Side-chain swaps in a nanobody against a RuvABC helicase subunit

The target is the ATP-dependent DNA helicase subunit of the bacterial Holliday junction resolvasome RuvABC, or a portion of it: MNPPTPSAANADFATTEAIAAITRITNGNFRLTTRLVDQIERVLEINQLSTVTKEVVEAARENLVIGIM

The starting nanobody, numbered sequentially along its chain, is: QVQLVESGGGLVQPGGRLRLSCAASGFTLPVLNMQWYRQSPGTERELVAAIITIIGQTDYGDSVKGRFTISRDNAKTTVYLEMNSLKPEDTATYYCSARLNGVNYWGRGTQVTVSS

All structures and binding changes here are computed, with none measured in the lab.

Variant 1. N33D/I52K alters the starting design, our first reference. N33 in CDR1 grazes the target's T34, and I52 in CDR2 packs against target F30 and T33. From what the model says, the pair likely has little effect on binding, so the reference stands. K52 keeps both contacts and hydrogen-bonds to T34, while D33 stays marginal. Lysine's long hydrocarbon stem can plausibly stand in for isoleucine.

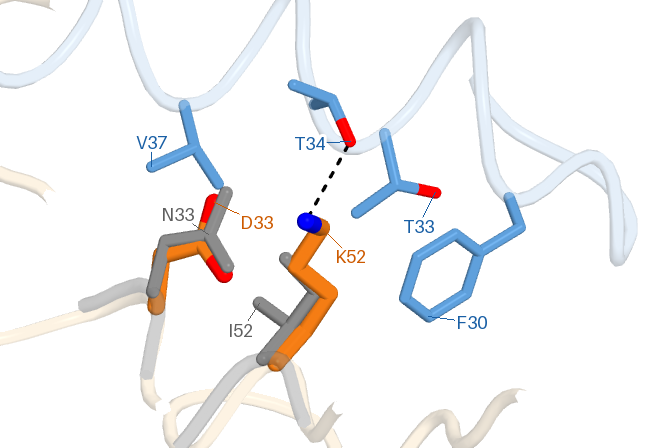
I52K and N33D beside target F30, T33, T34 and V37, with old side chains gray, new ones orange and target residues blue. In every panel, a dashed line is a polar contact in that particular model; the text goes by what most predictions agree on, which may be fewer bonds.

Variant 2. T53L replaces a CDR2 residue with no steady target contact. Adding it should make binding about the same, and the reference is unchanged. L53 only brushes target N10, so its extra hydrophobic surface probably finds little to cover.

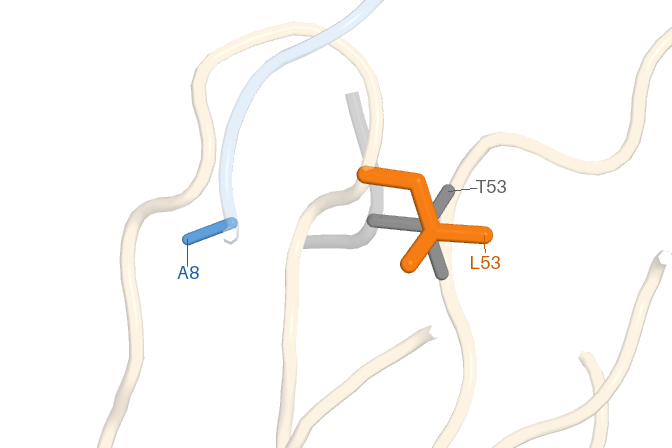
T53L with target A8.

Variant 3. R99Y swaps the CDR3 arginine that forms a salt bridge with target D38. Following this swap, the complex is predicted to be less stable, and R99 stays. Tyrosine rests against D38 but cannot pair with its negative charge, the likely reason for the loss.

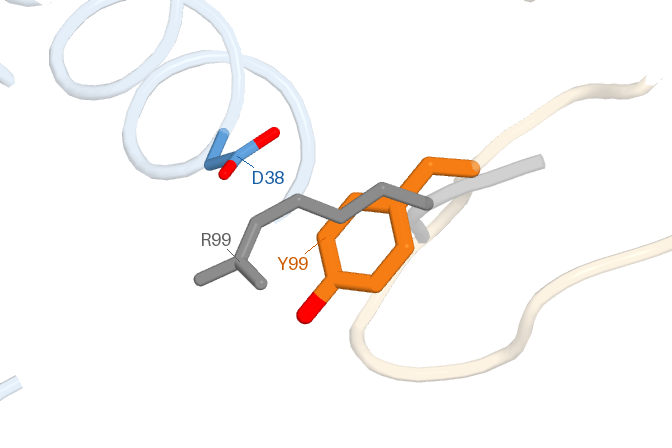
R99Y with target D38.

Variant 4. Q57E changes a CDR2 glutamine that packs on target F30 and T33 and hydrogen-bonds to T33 and the G28 backbone. The model suggests binding is essentially unaffected, so the reference holds. E57 lies against G28 and F30 and keeps the bond to T33. Lacking glutamine's amide donor, it loses the backbone bond, which appears dispensable.

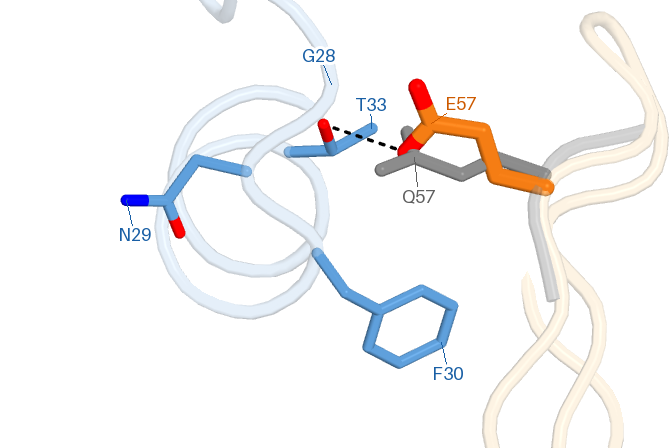
Q57E among target G28, N29, F30 and T33.

Variant 5. T58Y enlarges a CDR2 residue that just reaches target F30. This should make binding far weaker, and it is dropped. Y58 has no steady target contact, and the binder's L32 and I55 lose their packing on target E41 and I19. Similar losses accompany the neutral variant 1, so the contacts do not explain the drop. Threonine may help shape CDR2.

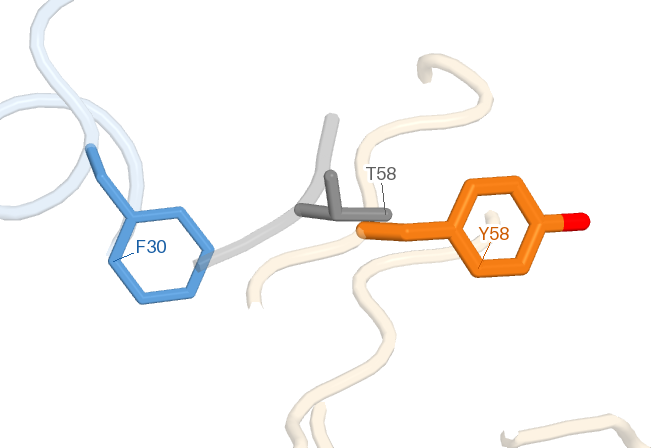
T58Y near target F30.

Variant 6. Q57F/D59G replaces the glutamine beside target G28, F30 and T33, along with a CDR2 aspartate that packs on F30. The resulting complex is predicted to be much less stable, and neither swap is kept. The model cannot place this binder reliably, leaving no contacts to interpret. A bulky ring or a flexible glycine could each unsettle the region.

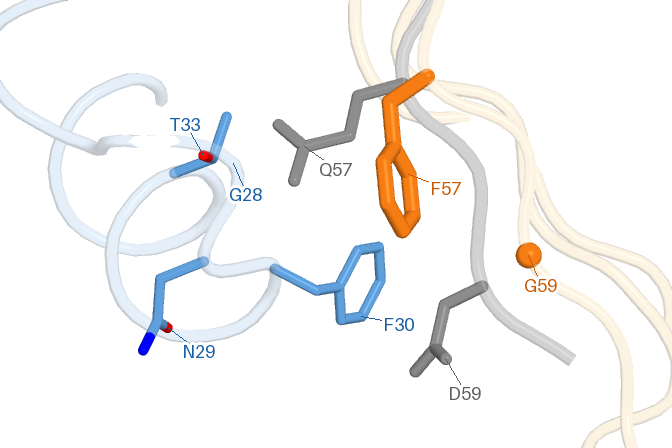
Q57F and D59G with target G28, N29, F30 and T33.

Variant 7. L100Y changes a CDR3 leucine that packs on target E41. According to the model, it likely enhances binding, and this variant becomes the reference. Y100 also lies against E41, while the binder's L32 trades E41 for target F13 and its L29 leaves target E45. A side chain with some polarity may suit the charged E41 better than leucine does, though no new hydrogen bond appears.

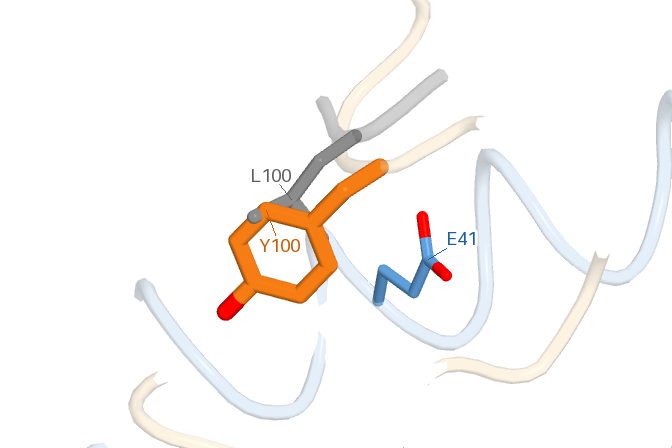
L100Y against target E41.

Variant 8. I54Q/N101W touches two loops. I54 in CDR2 packs on target F13, A14 and I22, while N101 in CDR3 hydrogen-bonds to target E45 and, through the backbone, E41. Together the swaps should weaken binding greatly, and both are discarded. Q54 retains only F13. W101 keeps the backbone bond, loses the E45 bond and packs on target P3, E41 and E45. A polar amide in a hydrophobic patch is a plausible cause, but neither swap is tested alone.

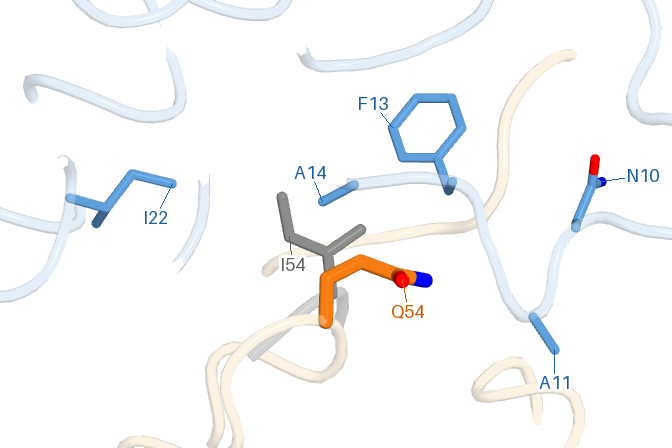
I54Q near target F13, A14 and I22.

Variant 9. I52V/I54V/T58W/D59I reworks CDR2, where I52 meets target F30 and T33, I54 meets F13, A14 and I22, T58 grazes F30 and D59 packs on it. The modelled complex is far less stable, so the reference remains. No trustworthy binding arrangement emerges. Shortening two isoleucines could loosen the packing, and tryptophan at 58 echoes variant 5, but the causes cannot be separated.

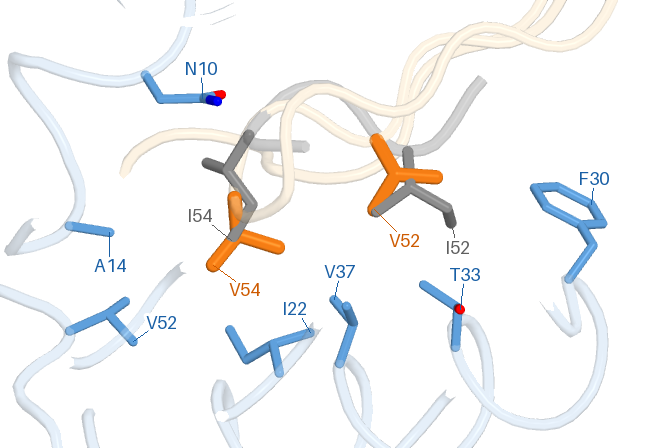
I54V and I52V with target residues including A14, I22, F30 and T33.

Variant 10. V103R puts a charge at a CDR3 position with no steady target contact. The prediction is that binding hardly changes, and the swap is left behind. R103 finds no partner either, which probably explains the indifference, although the binder's Y100 loses its packing on target E41.

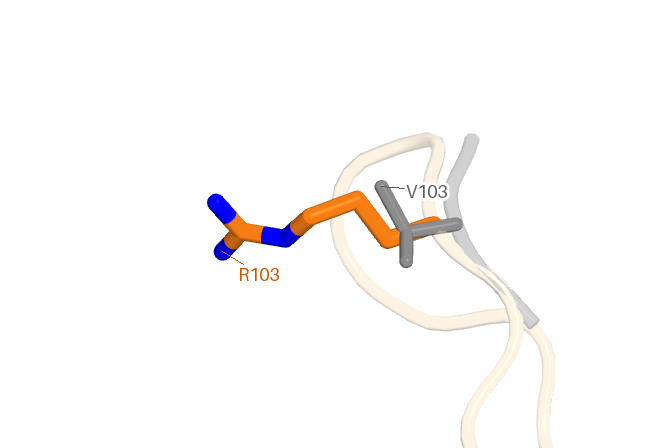
V103R, with no target residue close enough to be drawn.

Variant 11. Y100H/G102R alters CDR3, where Y100 packs on target E41 and G102 skims target D38 and E41. Adding the pair should make binding tighter, and it becomes the new reference. Both new residues make only glancing contact, and the binder's N101 loses its bond to target E45, so contacts do not account for the gain. Arginine near two acidic residues may add electrostatic attraction, but its share is not isolated.

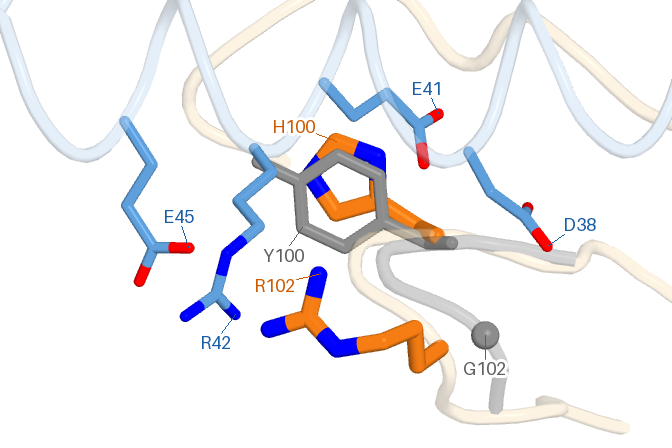
G102R and Y100H facing target D38, E41, R42 and E45.

Variant 12. In L32Y/T58V/R99Q/R102Y, the outgoing L32 of CDR1 packs on target F13, V37 and E41, T58 grazes F30, R99 pairs with D38, and R102 skims D38 and E41. Following these swaps, the predicted complex is much less stable, and none is retained. The binder shifts on the target. Y32 exchanges its packing for a backbone hydrogen bond to E41, V58 stays peripheral and Q99 loses the salt bridge. Y102 packs on target D38 and R42 and hydrogen-bonds to Q39, apparently too little to offset the lost packing and charge.

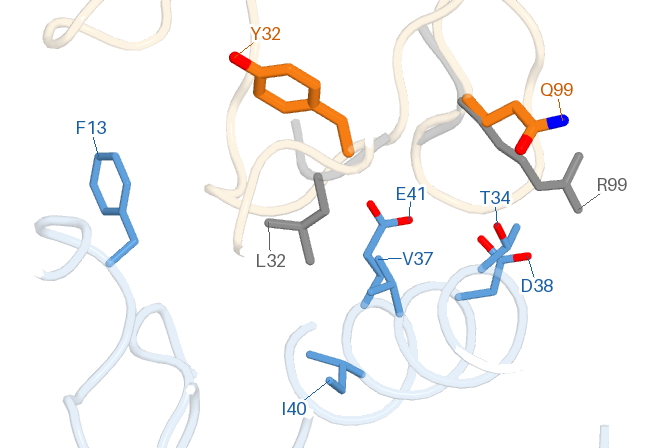
L32Y and R99Q with target residues including F13, V37, D38 and E41.

Variant 13. L29I/H100Q replaces a CDR1 leucine that now rests on target S50 and a histidine that skims target E41. From what the model says, binding is likely much the same, so the reference stands. I29 settles against target E41 and L44, Q100 packs on E41, and the binder's P30 gains target L44 and S50. These contacts seem to be an alternative arrangement of similar worth.

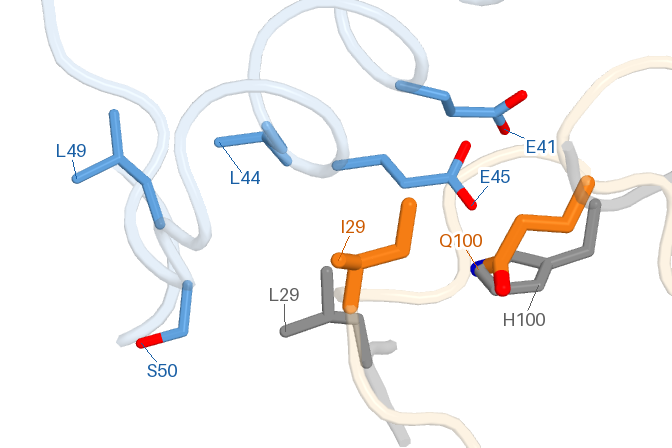
L29I and H100Q near target E41, L44, E45, L49 and S50.

Variant 14. L29F/A50G/I51L/I54M changes L29 at target S50, plus three CDR2 residues: A50 packed on target F30, I51 grazing it, and I54 on F13, A14 and I22. The set should make binding far weaker and is dropped. F29 moves to F13, G50 nearly loses F30, L51 remains marginal, and M54 exchanges F13 for target V52. Removing alanine's methyl group may leave a gap beside F30, though any of the swaps could contribute.

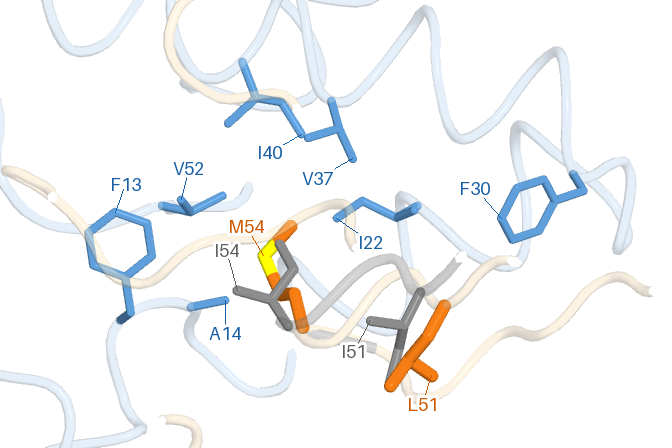
I54M and I51L with target residues including F13, A14, I22, F30 and V52.

Variant 15. I51A/D59E shortens the isoleucine that grazes target F30 and lengthens the aspartate packed on it. The computed complex is far less stable, and the reference holds. Both positions keep their contacts, so these offer no explanation. I51 usually faces into a nanobody's core, and trimming it could undermine CDR2, but D59E may also matter.

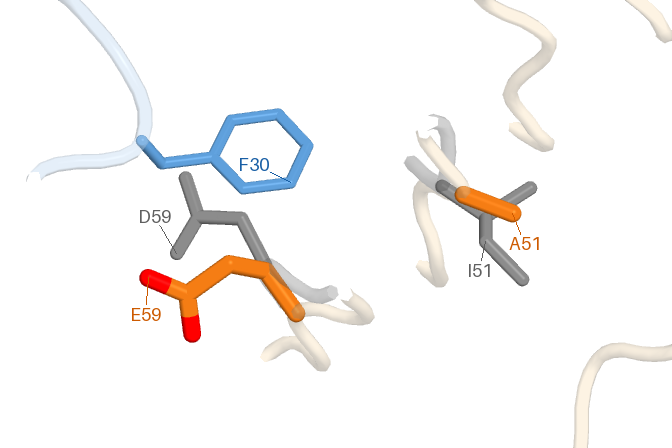
D59E and I51A beside target F30.

Variant 16. A50S/I52V modifies two residues packed on target F30, with I52 also touching T33. The model indicates that this likely diminishes binding, and neither swap is kept. The same contacts persist, so the cause is uncertain. A polar hydroxyl at 50 or a shorter side chain at 52 may fit the aromatic ring less well.

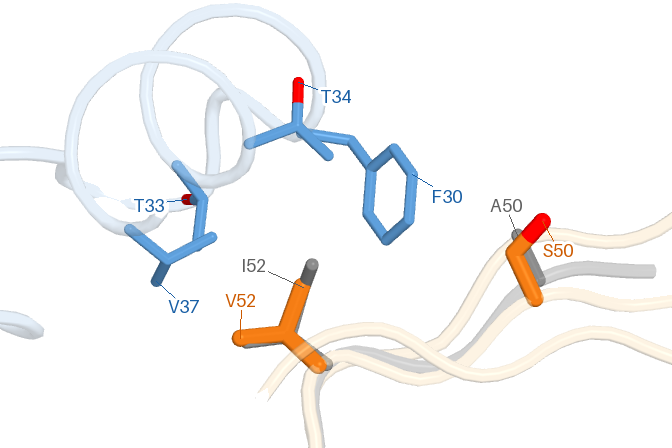
I52V and A50S with target F30, T33, T34 and V37.

Variant 17. T53L/Q57I/H100Q/N101L spans CDR2 and CDR3. T53 has no steady contact, Q57 packs on target G28, F30 and T33 and hydrogen-bonds to G28 and T33, H100 skims E41, and N101 makes a backbone bond to E41. Adding these swaps should tighten binding, and the variant becomes the reference. The binder repositions, with L53 still free, I57 against G28 and F30 without hydrogen bonds, and Q100 on E41. L101 keeps the backbone bond and packs on target E41, R42 and E45, presumably against their hydrocarbon stems. T53L and H100Q appeared in neutral variants, which hints at nonpolar packing by 57 and 101 without proving it.

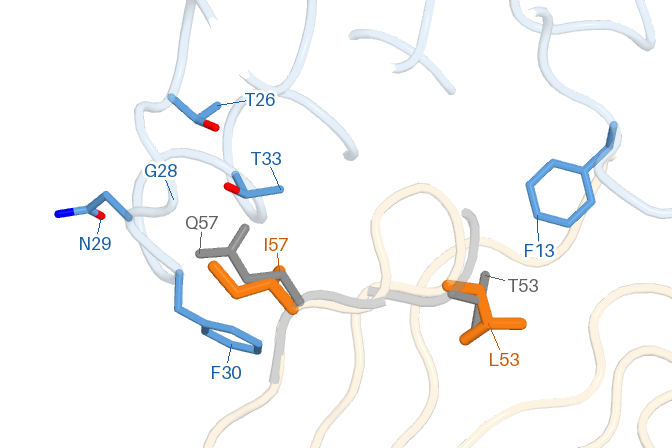
Q57I and T53L with target residues including G28, N29, F30 and T33.

This last reference is the best design overall. It carries T53L/Q57I/L100Q/N101L/G102R relative to the start and is predicted to bind far better, with a confidently modelled interface: QVQLVESGGGLVQPGGRLRLSCAASGFTLPVLNMQWYRQSPGTERELVAAIILIIGITDYGDSVKGRFTISRDNAKTTVYLEMNSLKPEDTATYYCSARQLRVNYWGRGTQVTVSS

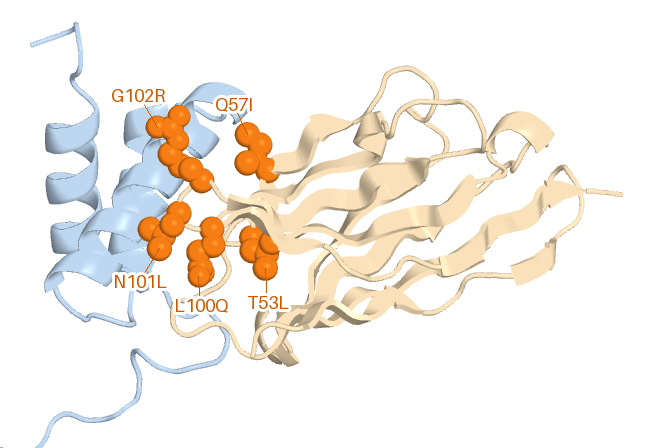
The final complex, with the target pale blue, the binder pale orange and side chains that differ from the start as orange spheres.

The predictions favor a binder that covers the target's hydrophobic surface with compact nonpolar side chains. In CDR2, A50, I52 and I57 surround target F30 together with D59, while I54 and I55 cover target I22 and its neighbors. Position 57 also tolerates glutamine or glutamate, and 52 accepts lysine alongside N33D. In CDR1, L29, P30 and L32 together cover target F13, V37, L44 and E45.

On the target's acidic helix face, the predictions favor R99 for its salt bridge to D38, with R102 nearby. Binder position 100 accepts several polar side chains beside target E41, and L101 combines packing with a backbone hydrogen bond. Binder positions 53 and 103 appear to contribute little.

The clearest swaps to avoid are tyrosine at binder positions 58 and 99, each unfavorable alone. Every variant altering A50, I51, I54 or D59 is also predicted to bind worse, though always with other swaps present, so these residues are best preserved even where their direct contacts look slight.